Substitutions in a nanobody designed against a Helicobacter YlxR domain-containing protein

Target, the YlxR domain-containing protein: MPSSLSSRHFCSSKSVRMCVGCRKRFLQPELLRLAVLDSSVVAFGGVGRSFYFCKECLTSEKVILKALARYKSLTDKPKNLQEIQEIAKEWKK

Starting nanobody, numbered sequentially along the chain: QVQLVESGGGLVQAGGSLRLSCAASESLSPRSLRGWFRQAPGPEREFVATIRLSRGRTYYRNSVKGRFTISRDNAKNTVYLQMNNMKPEDTAVYYCAAWNVFRSAGGGNDNYWGQGTQVTVSS

The predicted pose of the binder on its target:
Amino acid sequence: MPSSLSSRHFCSSKSVRMCVGCRKRFLQPELLRLAVLDSSVVAFGGVGRSFYFCKECLTSEKVILKALARYKSLTDKPKNLQEIQEIAKEWKK
Amino acid sequence: QVQLVESGGGLVQAGGSLRLSCAASESLSPRSLRGWFRQAPGPEREFVATIRLSRGRTYYRNSVKGRFTISRDNAKNTVYLQMNNMKPEDTAVYYCAAWNVFRSAGGGNDNYWGQGTQVTVSS
């Protein structure tokens, strides 16, 4: 019997996502998952477009703000930075 | 396992008001978010409002700002959505939701959803 079934199984069981801050790839549990809801950033709750930050990028306000510049729907970048920092503190403990 | 139970849905005339409630079966972490989402006939649930339990910080979809108010009663593990000046486009199944801010380096969080309550705004 060919071993092709194992290839399909591996592809479906792993999640690798890109940190929007540094553009490096990580396993999804290594990343903070956030969402844009309308004009605000929140922790991902199952709806909305999601994006990810690694823990290192979350330590730099400059990196966070640069990444947020790509999200034109966010109308108050300083407020969204503050919200990301609050979420990150609870994520990191 | 947390269970969320919505109540207060129904039929209302345009311009009218309706108040939704969402009771949680147990108290949630102060770092939790509670919120309301809605789904009209069509593809996706859309965000309506959220509130962070610890500080009461609120977030609203732009189209409902000034008309809808989310609030909480932490002693009752309940959040409310007061919907005023309702419009036919507010017609949807409204779902309450709860999720904790991430508690670990793994990035996951617990998400809970109610079964939904129908809100219909007649013109």
């Amino acid at each position: 019997m060919p071993s092709s079934l194992s290839s399909r199984h591996f592809c479906s069981s792993k999640s690798v996502r890109m940190c929007v801050g540094c553009r490096k790839r990580f396993l999804q549990p290594e990343l903070l998952r956030l969402a844009v809801l309308d004009s605000s950033v929140v922790a991902f709750g199952g709806v909305g477009r999601s994006f990810y930050f690694c823990k290192e990028c979350l330590t730099s306000e400059k990196v966070i703000l640069k990444a947020l510049a790509r999200y034109k729907s966010l109308t108050d970048k300083p407020k969204n930075l503050q919200e990301i920092q609050e979420i990150a503190k609870e994520w990191k403990k | 396992q947390v269970q969320l139970v919505e109540s207060g849905g129904g039929l209302v005339q345009a311009g009218g008001s309706l108040r939704l409630s969402c009771a949680a079966s147990e108290s949630l972490s102060p770092r939790s978010l509670r919120g309301w989402f809605r789904q009209a006939p069509g593809p996706e649930r859309e965000f309506v409002a959220t509130i962070r339990l610890s500080r009461g910080r609120t977030y609203y979809r732009n189209s409902v700002k000034g008309r809808f108010t989310i609030s909480r009663d932490n002693a009752k593990n309940t959040v409310y959505l007061q919907m005023n000046n309702m419009k036919p486009e507010d017609t949807a199944v409204y779902y309450c939701a709860a999720w904790n801010v991430f508690r670990s380096a793994g990035g996951g969080n617990d998400n809970y959803w109610g079964q939904g309550t129908q809100v219909t705004v007649s013109s």

All structures and outcomes here were computed, and none has been tested by experiment.

The first mutant changed Trp99 to Leu and Ser104 to Leu in CDR3, and was predicted to hold the target more loosely than the starting design. Neither molecule could be placed reliably on the target, so no contact explained the difference.

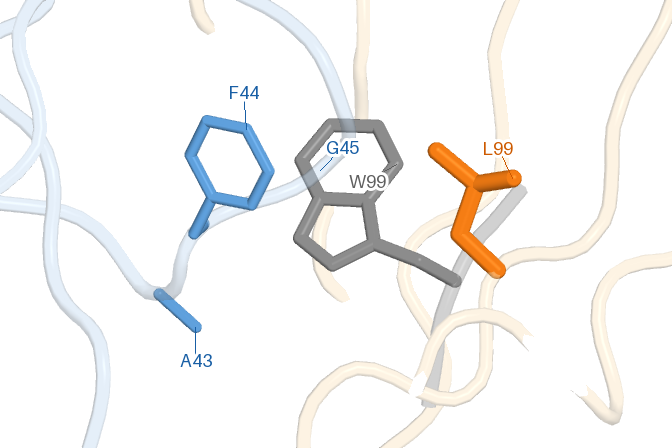
Trp99 to Leu near target Ala43, Phe44 and Gly45, with the old side chain gray, the new one orange and target residues blue. Throughout, dashed lines are the polar contacts of just the one model drawn; the text counts only contacts that most of the models share.

With Tyr59 to Asn in CDR2, the modelled interface bound about as well as before. Exchanging the ring for a small amide left the binding position uncertain, and the starting design remained the running best.

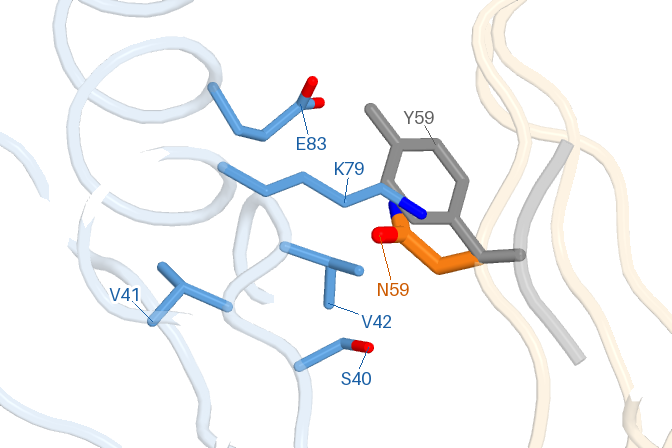
Tyr59 to Asn near target Ser40, Val42 and Glu83.

The mutant carrying Arg52 to His and Arg55 to Asn was predicted to engage the target about as strongly as the running best. Removing these positive charges from CDR2 produced no dependable arrangement, and neither substitution was kept.

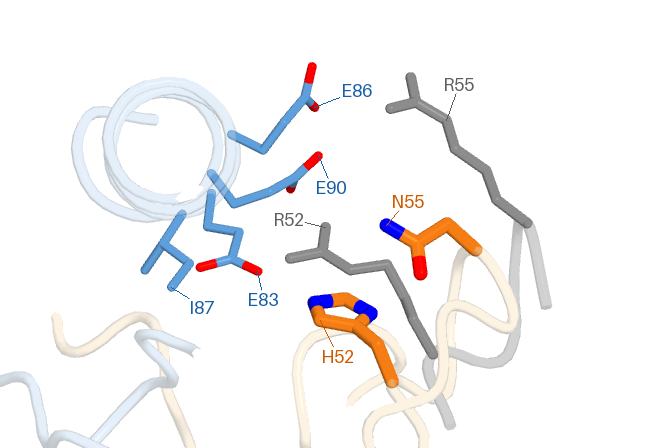
Arg52 to His and Arg55 to Asn near target Glu86, Ile87 and Glu90.

Modelling Leu33 to Phe in CDR1 with Arg52 to Phe in CDR2 suggested far better binding. The nanobody now took up a defined position, with Phe33 against target Val42 and Ala43 and Phe52 against target Glu90. The rings plausibly supplied broad nonpolar surfaces for a strand and a helix of the target, although their contributions could not be separated. This mutant became the running best.

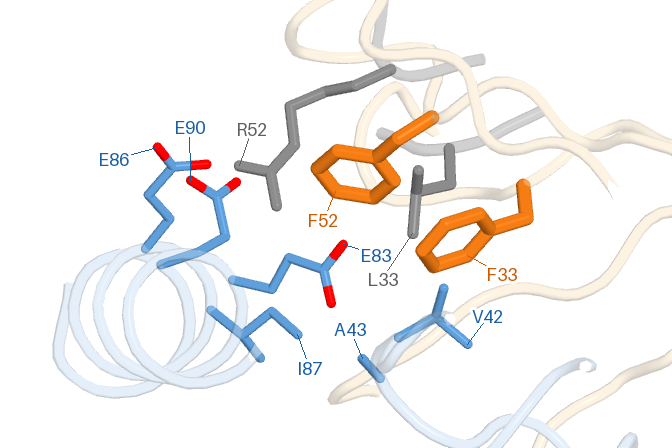
Leu33 to Phe and Arg52 to Phe near target Val42, Ala43, Ile87 and Glu90.

After Arg55 to Tyr and Trp99 to Glu, the binder was expected to hold on far more loosely than the running best. Arg55 had formed a salt bridge with target Glu90, Trp99 had rested on target Gly45, and the mutant had no reliable placement. Either loss may have mattered, and a carboxylate is a poor substitute for an indole lying against backbone.

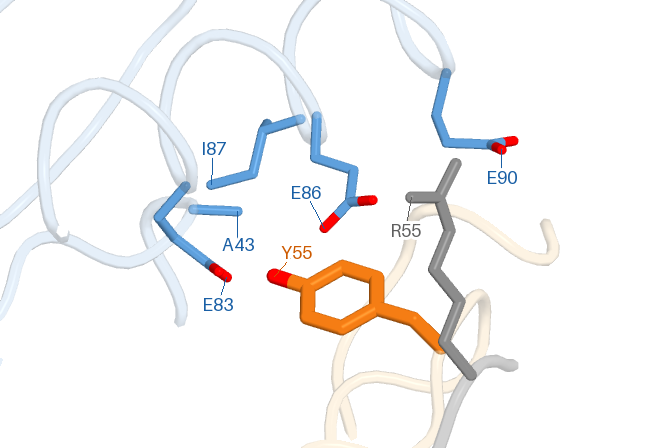
Arg55 to Tyr near target Glu86 and Glu90.

For Arg31 to Ser in CDR1, the computed interface bound better, and the substitution was retained. Arg31 had lain against target Glu90 and hydrogen-bonded to its backbone, whereas serine only grazed it. Binder Val101 gained packing on Glu90, while binder Phe37, Arg57 and Arg61 lost, respectively, packing on target Leu37, a salt bridge with Glu83 and packing on Asp38. The shorter side chain may have let CDR3 settle against the helix, but the contacts alone did not account for the gain.

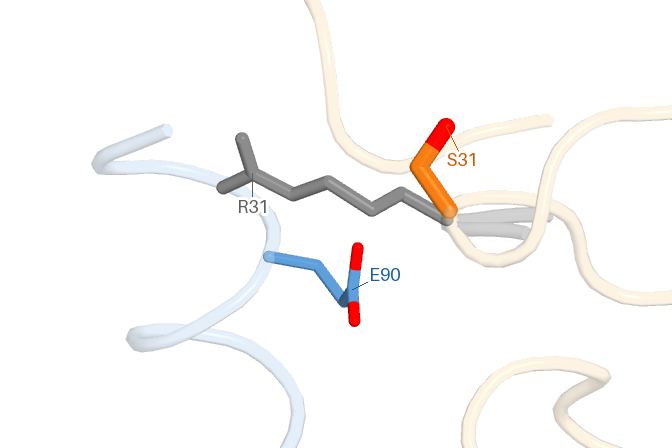
Arg31 to Ser beside target Glu90, with the two binders superimposed.

The mutant combining Arg57 to Phe, Tyr59 to Arg and Val101 to Lys was predicted to engage the target far less strongly, and lost its defined position. Arg57 had made a salt bridge with target Glu86, Tyr59 had covered target Ser40, Val42 and Glu83, and Val101 had sat among target Ala43, Ile87, Glu90 and Trp91. Losing the ion pair or putting charges on largely nonpolar surfaces could each have been responsible.

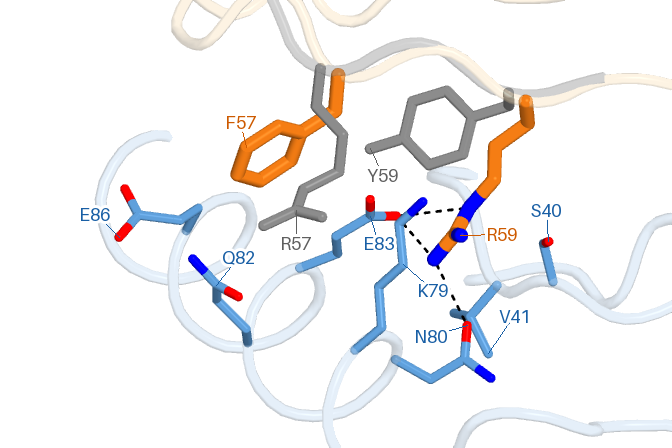
Arg57 to Phe and Tyr59 to Arg near target Ser40, Glu83 and Glu86.

Calculations on Phe33 to Leu, Ser54 to Arg and Asn111 to Glu pointed to far poorer binding, with no settled placement. Phe33 had packed against target Val42, Ala43 and Ile87, while Ser54 had hydrogen-bonded to target Glu90 and Asn111 to the backbone of target Gly45. Leucine offers less surface than the ring, and the longer, charged replacements probably fitted those close hydrogen bonds badly.

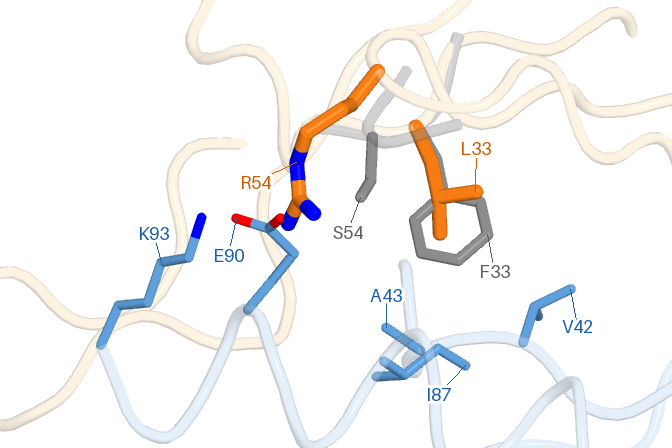
Phe33 to Leu and Ser54 to Arg, overlaid on the earlier complex near target Val42, Ile87 and Glu90.

After Phe33 to Leu, Tyr59 to Phe and Arg103 to His, the predicted hold on the target was far looser, and the position was again uncertain. Arg103 had made no consistent contact, so the likelier causes were the smaller side chain at 33 or the missing hydroxyl at 59, beside target Ser40 and Glu83.

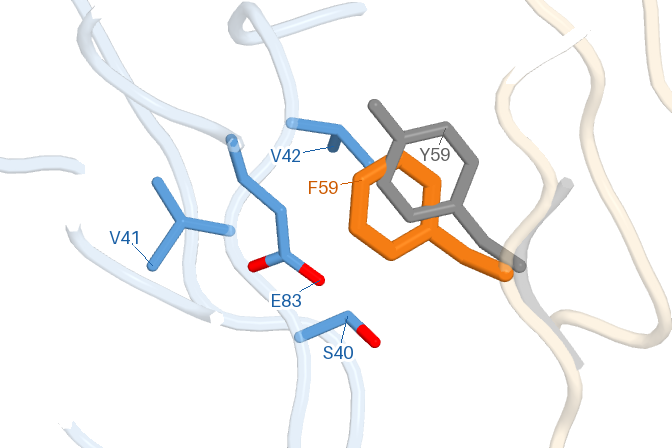
Tyr59 to Phe, overlaid on the earlier complex near target Ser40, Val42 and Glu83.

With Pro30 to Ser, Ser104 to Gly and Ala105 to Gly, the modelled interface bound better. Pro30 had only brushed target Glu90, but serine hydrogen-bonded to it. Positions 104 and 105, previously without stable contacts, now lightly touched the target around Gln28 and Arg33, perhaps because glycine let CDR3 bend closer. All three substitutions entered the running best, their individual effects unresolved.

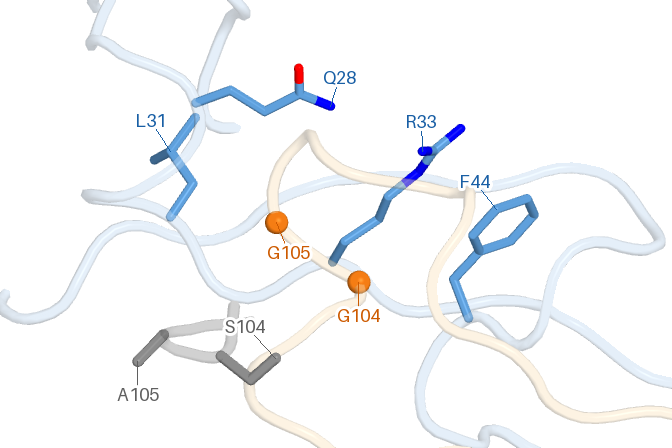
Ser104 to Gly and Ala105 to Gly near target Gln28, Arg33 and Phe44, with the two binders superimposed.

The mutant with Ser31 to Ile, Phe33 to Leu and Phe102 to Leu was expected to engage the target far less strongly. Leu102 still lay on target Trp91, but Ile31 made no lasting contact, and Leu33 merely grazed target Ala43, leaving Val42 and Ile87. CDR1 and CDR2 also lost contacts with target Glu86 and Glu90. New polar bonds to target Glu83 and the Phe44 backbone evidently did not compensate.

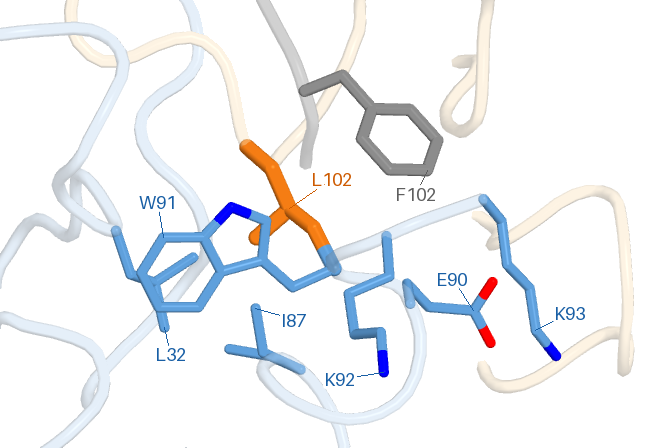
Phe102 to Leu near target Leu32 and Trp91.

Modelling Phe33 to Trp, Thr50 to Phe and Trp99 to Leu indicated far poorer binding, without a trustworthy placement. Thr50 had only skimmed target Val42, so larger rings at 33 and 50 may have crowded that strand. Leucine also lacked the breadth and the indole NH of Trp99, which had covered target Ala43 and Gly45 and hydrogen-bonded to the Ala43 backbone.

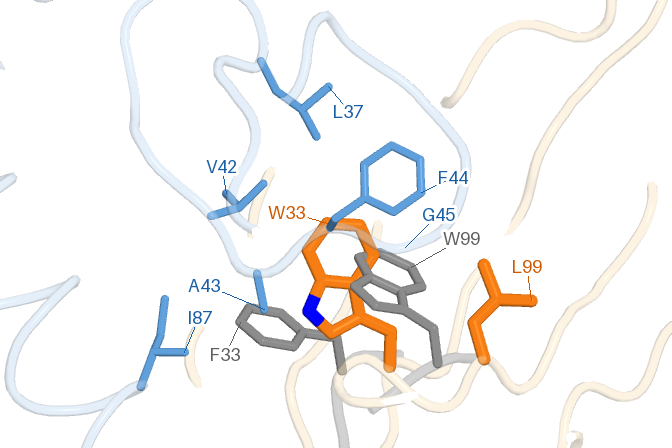
Phe33 to Trp and Trp99 to Leu near target Val42, Ala43 and Gly45.

After Val101 to Phe alone, the binder was predicted to hold on far more loosely, and its position became undefined. Valine had fitted among target Ala43, Ile87, Glu90 and Trp91. Since the replacement was also nonpolar, the ring was probably too bulky for this recess.

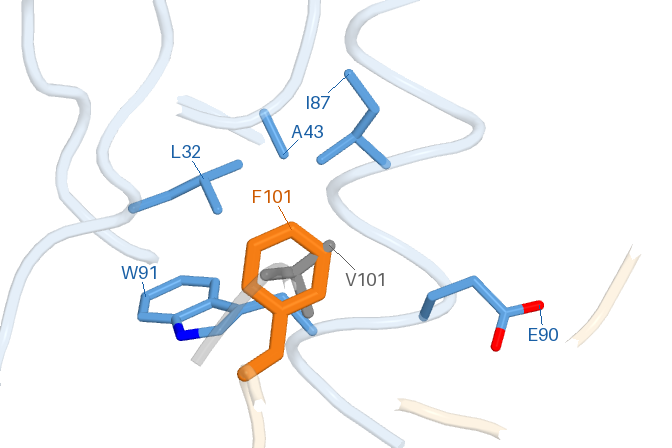
Val101 to Phe among target Ala43, Ile87, Glu90 and Trp91.

For Phe33 to Trp, Trp99 to Asn and Asn111 to Gly, the computed interface bound far worse and could not be located reliably. Besides enlarging residue 33, the mutant removed the side chains that had packed along target Ala43 and Gly45 and bonded to their backbone. That glycine-rich stretch probably needed such partners, having few side chains to offer.

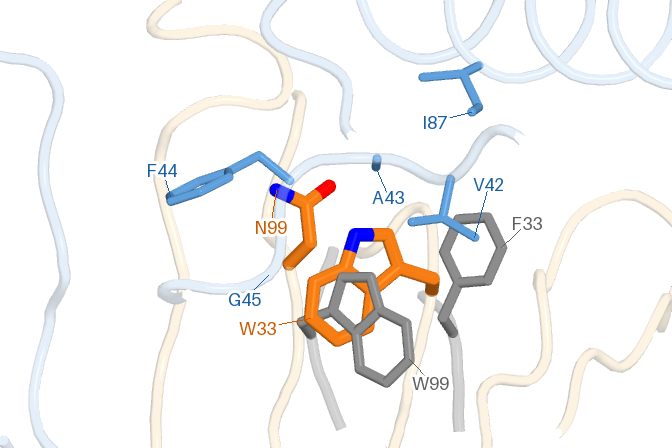
Phe33 to Trp and Trp99 to Asn near target Val42, Ala43 and Gly45.

The mutant carrying Phe33 to Trp, Gly104 to Arg and Gly106 to Lys engaged the target far less strongly in the prediction. Trp33 kept the same partners, but the nanobody shifted. Arg104 lay on target Trp91 instead of near Gln28 and Arg33, and Lys106 made no stable contact. Binder Phe52 left target Glu86 and Ile87, and binder Ser30 lost its bond to Glu90. Added bulk, or repulsion from target Arg33, may have caused the displacement.

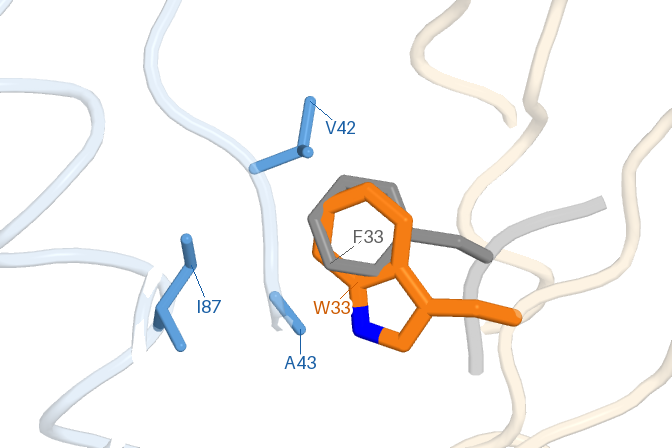
Phe33 to Trp near target Val42, Ala43 and Ile87.

Calculations on Phe52 to Leu, Tyr59 to Phe and Asn100 to Gly suggested far poorer binding, with no dependable arrangement. Phe52 had spanned target Glu86, Ile87 and Glu90, a stretch of helix that leucine would probably cover less well. Asn100 had scarcely reached target Ala43, but its loss, or that of the Tyr59 hydroxyl, may also have contributed.

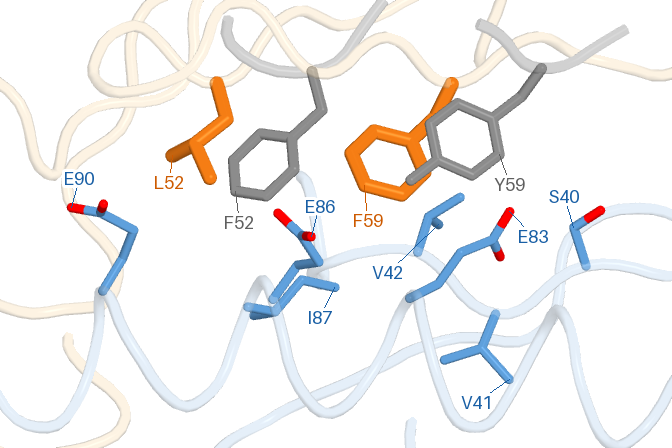
Phe52 to Leu and Tyr59 to Phe near target Val42, Glu83, Ile87 and Glu90.

After Arg55 to Thr, Val101 to Ile and Arg103 to Gly, the binder was predicted to hold the target more tightly, and all three were kept. Arg55 had by now no consistent partner, whereas threonine packed on target Glu86. Ile101 kept the partners of valine, perhaps filling the recess better, and position 103 remained out of contact. Binder Ser31 gained packing on target Glu90, and binder Asn62 and Gly104 gained hydrogen bonds to target Asp38 and Gln28, while binder Phe52 and Arg57 left Glu86 and Glu83, respectively. No single substitution could be credited.

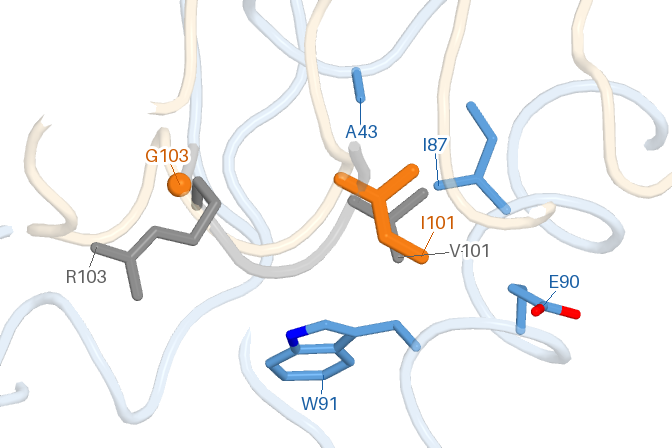
Val101 to Ile and Arg103 to Gly, shown with target Ala43, Ile87, Glu90 and Trp91.

This last mutant was the best overall, with a confidently modelled interface and far better predicted binding than the starting design.

Final nanobody: QVQLVESGGGLVQAGGSLRLSCAASESLSSSSFRGWFRQAPGPEREFVATIFLSTGRTYYRNSVKGRFTISRDNAKNTVYLQMNNMKPEDTAVYYCAAWNIFGGGGGGNDNYWGQGTQVTVSS

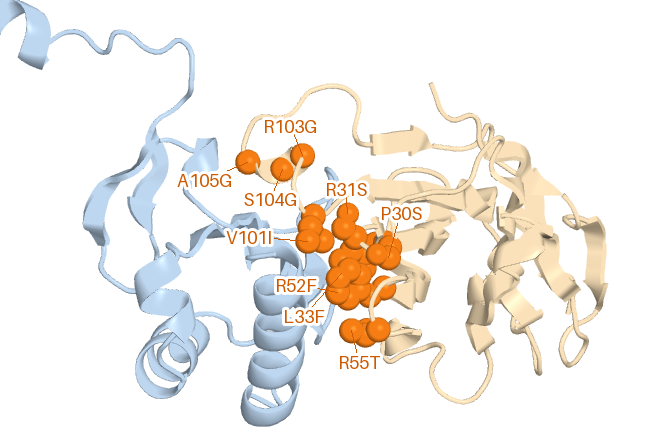
The final complex, with the target pale blue, the binder pale orange and side chains differing from the start as orange spheres.

Overall, the predictions favored a closely fitted nonpolar core over target Val42, Ala43, Ile87 and Trp91, formed by Phe at binder positions 33, 52 and 102 and Val or Ile at 101. Around it, they favored binder Tyr59 across target Ser40, Val42 and Glu83, Arg57 paired with Glu86, and Trp99 and Asn111 bonded to the backbone of Ala43 and Gly45. Small polar residues at binder positions 30, 31, 54 and 55 suited the helix bearing Glu86 and Glu90, and glycines at 103 to 106 suited the approach to Gln28 and Arg33. The models argued against Phe at 101 and, less certainly because those substitutions came in groups, against Leu or Trp at 33, replacing Trp99, and long charged side chains at 54, 101, 104 or 106.